The target is nucleoside 2-deoxyribosyltransferase from the Pseudomonas syringae group.

Target sequence: MTLGRTPHETAQQIYSMNVAMIHRCAAVLVNLNVFRGLEPDSGSAFEVGMAVALNKPVWAYFEPVTSLRELVSHDEHGFDRDGFMVEDFDLPRNLMLACSWAGTSSTVELGAEALARYLNGLKVMPGE

Starting binder sequence: MKKDKIEIFVNSNNKRRQKSAEMVVDPEGVTEEVLLEKMLEAIKKLKKSDYDGDTIILDIKKL

Backbone model:
């Protein structure tokens, strides 16, 4: 990975490679388990946004599948300790992610199964 | 007749690793079962290399 490059140059190469792969891909199977807090990995969220913009189906996996209101502590008015509103859309992740994925599963293996079924269905789809 | 190429990439920001597995399939022979088998095979290879649940990018290309 670091073939005499600085860490920043290494990061740039990883970024460019990942972007190129998303452009070429047929689909994305993404881990949206919480990472270092109450939100999924920000790099993965970026990749979801890019894939969706390129009309690539995104299948997410994570657990537990509970609403953000159940997952995030809040007061009686719906605000967390820092004064931010906790989303109340009955969605298990931020609306930008939850409104854009093609589906979810609890594990990567179940996600692969569901995504394979989803992709197979797309190959023989009647009109729009 | 065109052929499909299934390409699966794993992005692991947690471990600064880039892994991929590539599979070439005949479009007429591609079923849900074959696609699933290949994806699970790729996942197994990635887990043996310290994969910890990062993004898996699946690519199907016409050949």

Every structure here is modeled, and every binding outcome is predicted by scoring the modeled interface, not measured.

## Design 1: Y51H/K61S

Y51H/K61S leaves computed binding about level with the starting binder, which remains the baseline. Binder loop residue Y51 only grazes target Y61 and V108, while K61, on the binder's third strand, sits near the like charge of target R24. Neither replacement holds a steady contact. Both positions may matter little, or relief of repulsion may offset a small packing loss.

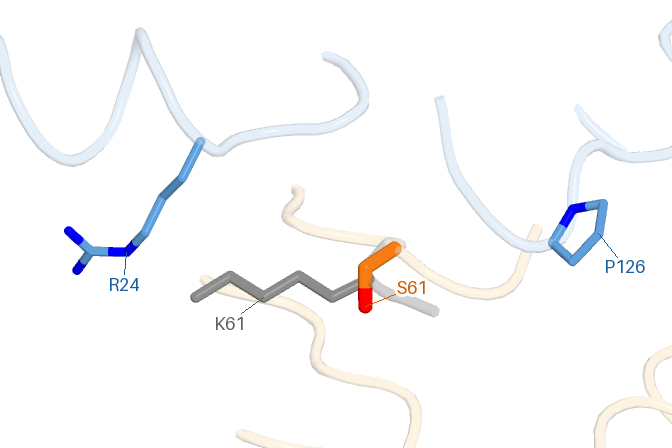
K61S near target R24 and P126, with the old side chain in gray, the new one in orange and target residues in blue. Here and below, any dashes link polar atoms that lie close in one sampled model; some don't hold up in repeat predictions, and the text doesn't count them.

## Design 2: G53I/L58V

With G53I/L58V, computed binding goes up sharply, and both substitutions enter the baseline. In the binder loop, G53 brushes target N31 and Y61, whereas I53 brushes only N31. On the third strand, V58 keeps the backbone hydrogen bonds that L58 makes with target A26 and A27.

The contacts do not explain the gain, since packing on target A27 and L115 and a hydrogen bond to target S44 all disappear. Valine's preference for strands may steady the backbone pairing, but neither substitution can be credited alone.

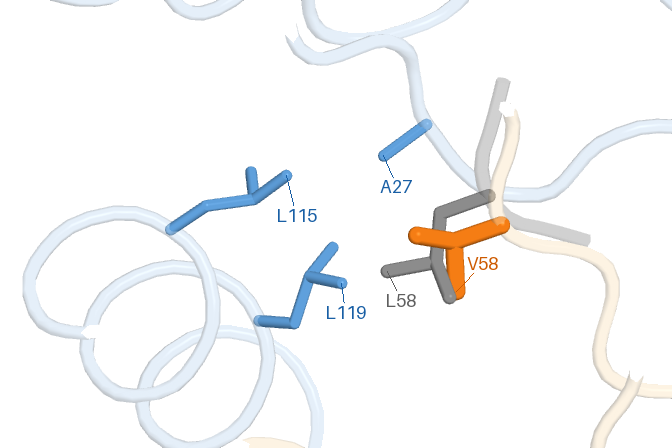
L58V with target A27, L115 and L119.

## Design 3: F9D/E28N

The F9D/E28N design is inferior to the baseline by the score. F9, on the binder's first strand, rests against target M21, and D9 has no lasting contact. Binder loop position 28 has no steady partner before or after. Trading an aromatic ring for a short, charged group beside methionine is a plausible cost, though this pair alone cannot establish that.

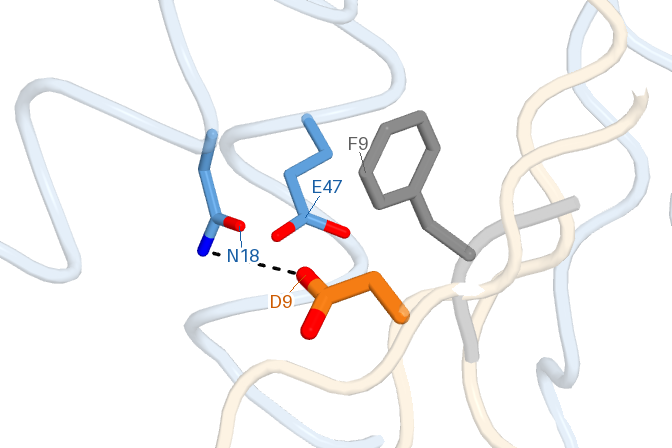
F9D near target N18 and E47, with the old binder overlaid on the new pose.

## Design 4: M39Q

M39Q makes the design much less likely to bind, by the model. M39 extends from the binder helix onto target A112 and A116. Q39 still touches A112 and hydrogen bonds to its backbone, but loses A116. Elsewhere, binder E7 gains a salt bridge to target R24. The new polar contacts do not compensate, suggesting that this alanine-lined surface prefers a hydrophobic partner to an amide that must shed water.

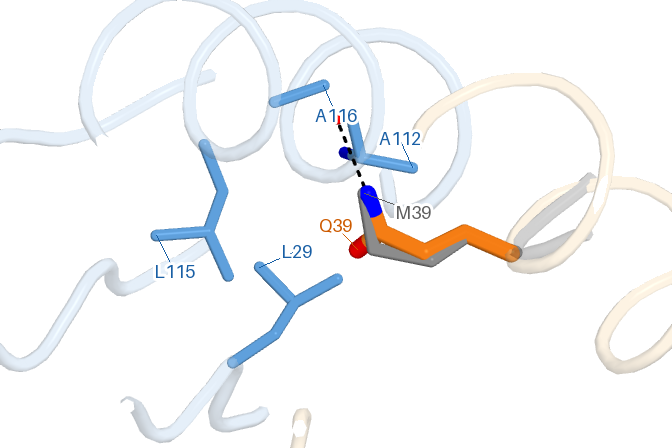
M39Q among target L29, A112, L115 and A116.

## Design 5: V58Y

Computed binding goes down steeply with V58Y. Binder V58 pairs through its backbone with target A26 and A27, but the tyrosine variant cannot be placed reliably, so its contacts are unknown. A bulky ring may be too large to let the two strands meet.

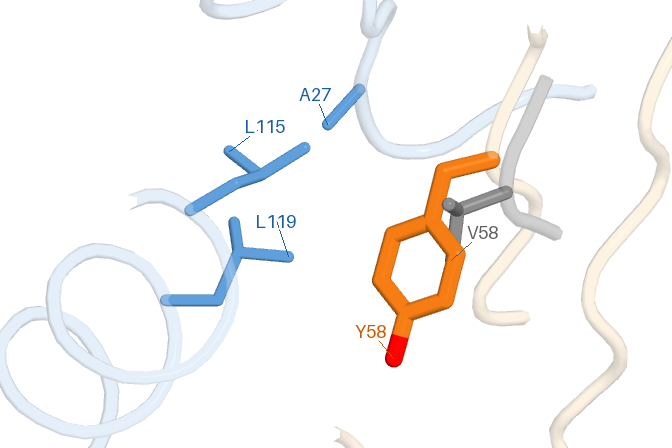
V58Y with target A27, L115 and L119.

## Design 6: E32I

E32I is far inferior to the baseline by the score. On the binder helix, E32 lies against target A116, R117 and N120 and forms a salt bridge with R117. I32 touches the same residues but cannot pair with the charge. Because the packing survives, the missing salt bridge is the likeliest cause.

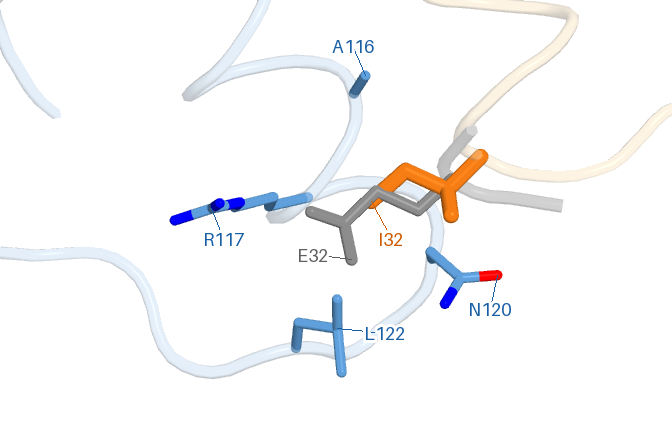
E32I beside target A116, R117, N120 and L122.

## Design 7: N11H/I43R

The model rates N11H/I43R much less likely to bind. On the binder's first strand, N11 hydrogen bonds to target N18, and H11 switches to target E47. On the helix, I43 covers target V108 and E109, while R43 retains only V108. Binder K47 also loses its salt bridge to target E109, although binder L40 picks up target A112. Arginine may suit the nonpolar V108 poorly and disturb the neighboring charge pair, but H11 could share the blame.

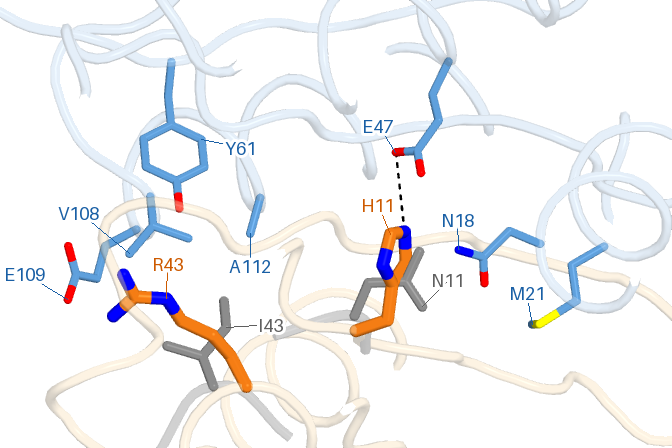
N11H/I43R with target N18, E47, V108, E109 and nearby residues.

## Design 8: R17V/L35A

For R17V/L35A, computed binding goes down by a wide margin. In the baseline, R17 on the binder's second strand both touches and hydrogen bonds to target N18, and L35 on its helix meets target L119. The variant yields no trustworthy arrangement on the target. Shortening both side chains may weaken separate parts of the interface, in unknown proportions.

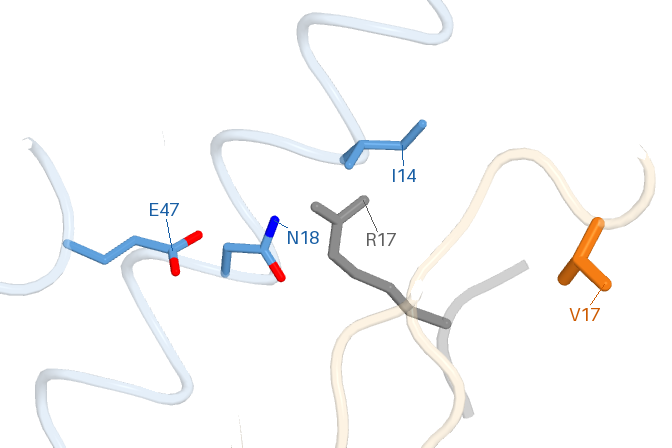
R17V near target I14, N18 and E47, with the variant overlaid on the earlier design's pose.

## Design 9: F9M/K47R

By the score, F9M/K47R is markedly inferior to the baseline. Binder M9 keeps the contact F9 makes with target M21 and adds target N18, while R47 preserves the salt bridge to target E109. Binder E7 also gains a salt bridge to target R24, and binder Q18 reaches target M17. These contacts do not account for the drop, a reminder that touching more residues need not mean a better fit.

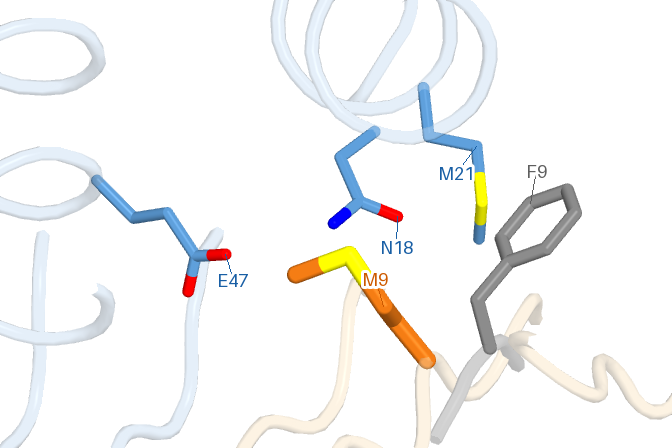
F9M near target N18, M21 and E47, with the old binder superimposed on the new pose.

## Design 10: I60M

I60M sends computed binding down sharply. I60, on the binder's third strand, sits against target A26, which M60 only skims. Branched, compact isoleucine probably supports the strand and covers this small side chain better than flexible methionine does.

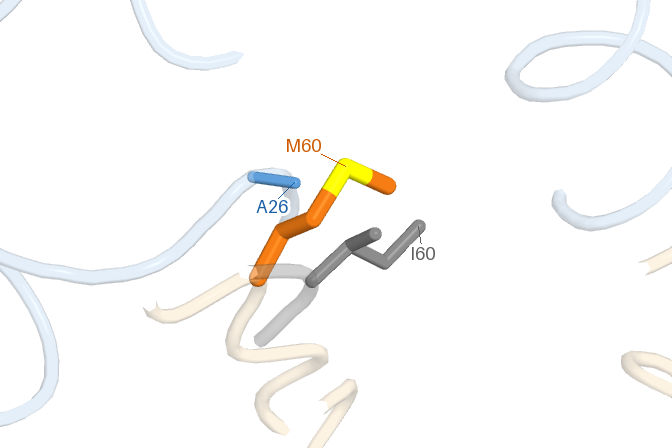
I60M beside target A26.

## Design 11: E32I/L35W

Combining E32I/L35W leaves the binder far less likely to bind, by the model. Binder I32 retains target R117 and N120 but loses the salt bridge and its contact with A116. Binder position 35 moves from target L119 to A116 and P126, and binder M39 loses A116, perhaps crowded out by tryptophan. E32I already carries a large penalty alone, so the safe conclusion is that L35W does not rescue it.

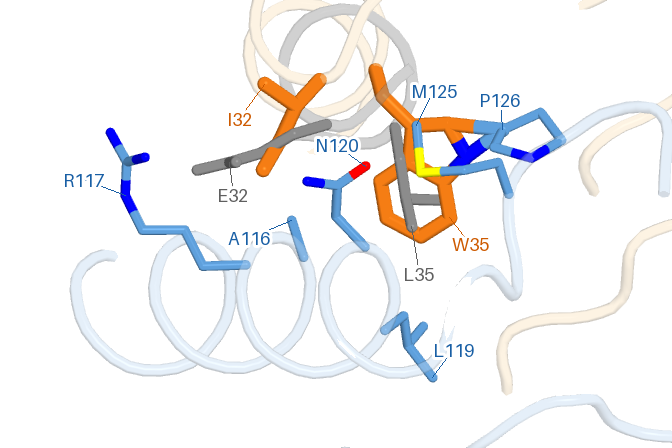
E32I/L35W with target A116, R117, L119, N120, M125 and P126.

## Design 12: I60N

I60N proves far inferior by the score. Like isoleucine, binder N60 contacts target A26. The charge changes even look helpful: binder E7 pairs with target R24, and binder K61 no longer sits close to that arginine. The contacts therefore leave the loss unexplained. Together with I60M, it suggests a need for a branched, hydrophobic side chain that favors a strand.

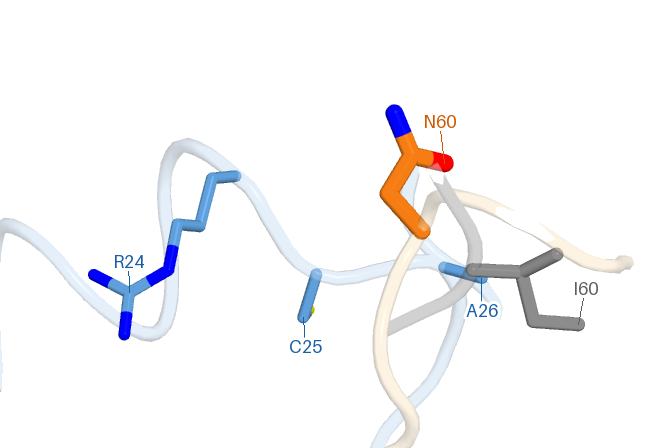
I60N with target R24, C25 and A26.

## Design 13: I57L/D59Y

Computed binding goes down heavily with I57L/D59Y. On the binder's third strand, L57 adds target I22 and V28 to the M21 and C25 contacts of I57. Binder Y59 lies against target R24 and C25 but gives up the salt bridge from D59 to R24. The bridge from binder E32 to target R117 also disappears. Lost charge pairs may outweigh the extra packing, though the two substitutions cannot be separated.

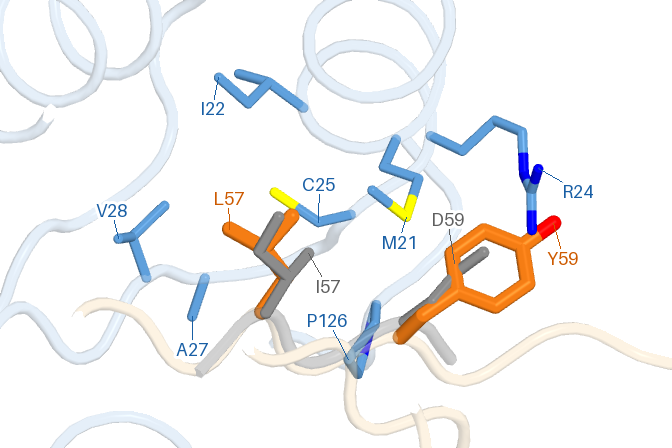
I57L/D59Y among target M21, I22, R24, C25, V28 and nearby residues.

## Design 14: V34T/L36A

V34T/L36A is much less likely to bind than the baseline, according to the model. Both positions lie on the binder helix, where neither V34 nor T34 steadily engages the target. Binder L36 spans target A112 and E113, and A36 reaches only E113. Reduced hydrophobic coverage is a reasonable explanation, although T34 could affect the helix itself.

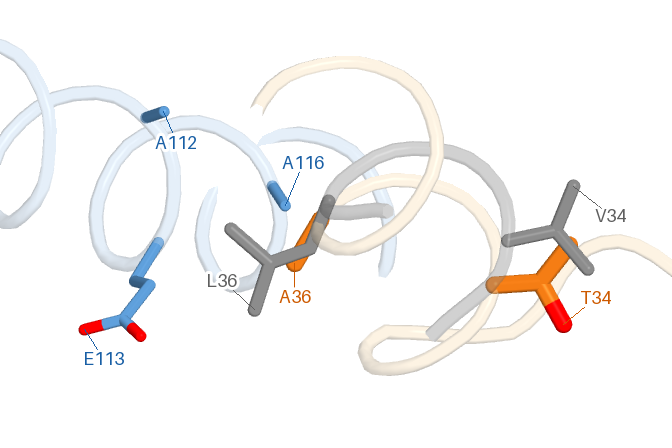
V34T/L36A with target A112, E113 and A116.

## Design 15: R17T/L40F

The score marks R17T/L40F as greatly inferior. Binder T17 loses the hydrogen bond and packing that R17 makes with target N18. On the binder helix, F40 extends the L40 contact with target E109 to A112 and E113, while binder M39 loses target A116. Threonine may lack the needed reach, and the ring may shift the helix. As with R17V, a second substitution obscures the role of position 17.

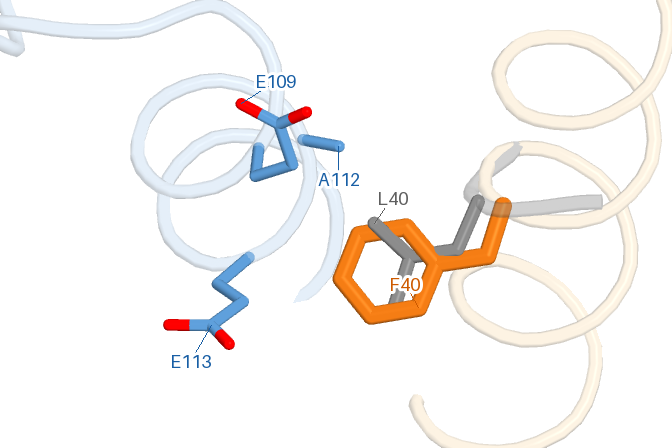
L40F against target E109, A112 and E113.

## Design 16: T31R

With T31R, computed binding goes down. Binder loop residue T31 has no steady target partner, and R31 only grazes target K123. Binder L35 also loses its contact with target L119. Placing a positive charge near lysine may unsettle this end of the binder helix.

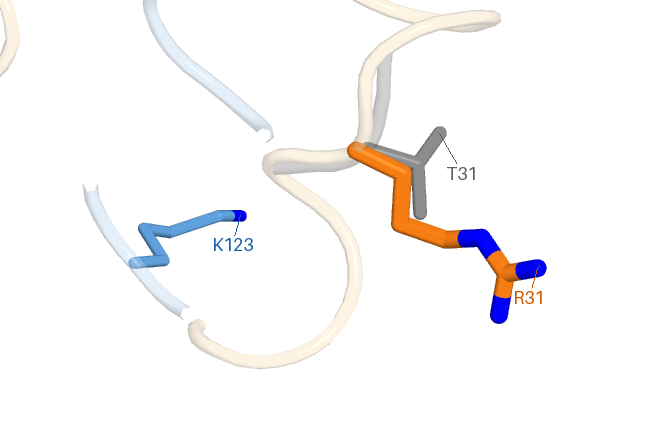
T31R near target K123.

## Design 17: V30T/I57Q

V30T/I57Q is less likely to bind, by the model. Binder loop position 30 holds no steady contact in either design. Binder I57 touches target M21 and C25, whereas Q57 keeps only M21. Nearby, binder T55 exchanges a hydrogen bond to target E47 for packing against target V28 and V30. A polar amide probably suits this hydrophobic patch poorly, though V30T may contribute.

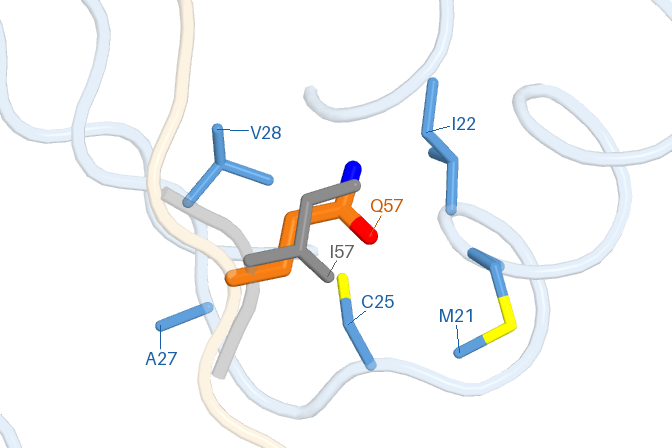
I57Q among target M21, I22, C25, A27 and V28.

## Design 18: E28N

E28N alone is superior by the score and joins G53I/L58V in the baseline. Neither E28 nor N28 in the binder loop makes a lasting target contact. Elsewhere, binder K61 is no longer close to the like charge of target R24, and binder I57 loses target C25. The benefit appears indirect, perhaps through loop shape or overall charge. This result also points to F9D as the harmful part of design 3.

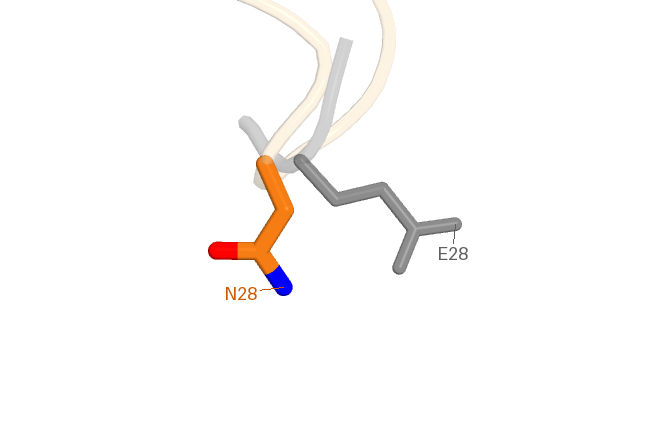
E28N, with no target residue near enough to be drawn.

## Design 19: R16W

R16W brings computed binding down far below the new baseline. R16, on the binder's second strand, rests on target I14, while W16 finds no stable partner. Neighboring binder R17 loses its hydrogen bond to target N18, packing on target M21 and salt bridge to target E47. New hydrogen bonds from binder Q18 to target N18, and from the binder I53 backbone to target N31 and Y61, do not compensate. Tryptophan seems to disturb how this stretch of strand sits.

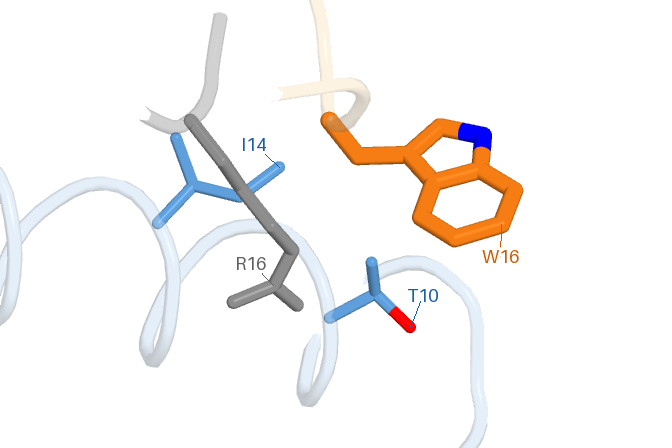
R16W near target T10 and I14, with the old binder overlaid on the new pose.

## What the predictions favor

The best design overall is design 18, which carries E28N/G53I/L58V. It is far superior to the starting binder by the score, and its interface is predicted with confidence.

Final binder sequence: MKKDKIEIFVNSNNKRRQKSAEMVVDPNGVTEEVLLEKMLEAIKKLKKSDYDIDTIIVDIKKL

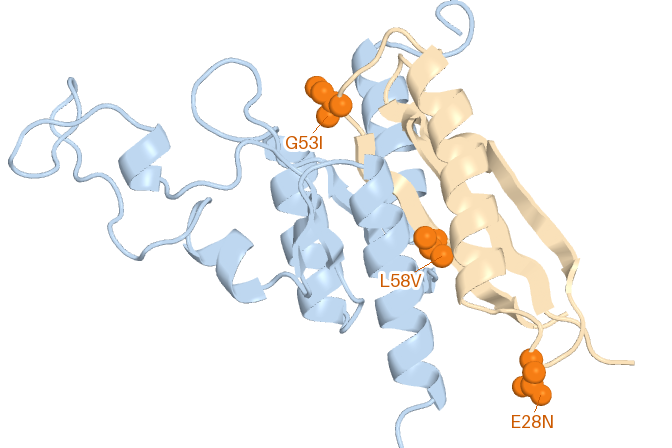
The final complex, with the target in pale blue, the binder in pale orange and side chains that differ from the start as orange spheres.

The predictions favor a binder strand that pairs with the target's strand, through backbone hydrogen bonds from binder D54, I56 and V58 to target N31, L29, A27 and A26. Branched hydrophobic side chains appear to suit binder positions 57, 58 and 60, while tyrosine at 58 and methionine or asparagine at 60 fare badly. Keep binder I53, which meets target F35 and D41 in the final model, together with V58, since their benefit is seen only as a pair. Keep N28 too, despite its lack of direct contact.

Along the target helix from V108 to N120, the predictions favor aliphatic or methionine side chains at binder L35, L36, M39, L40 and I43. Salt bridges flank this row, from binder E32 to target R117 and from binder K47 to target E109. Single substitutions support an acid at 32 and a nonpolar side chain at 39, while evidence for the others comes from pairs. Facing target I14, N18, M21 and E47, the preferred binder has aromatic F9 and the long arginines R16 and R17.

The models argue against polar groups on the hydrophobic patches, large rings in place of well-seated side chains, a positive charge beside target K123, and giving up a salt bridge for more packing.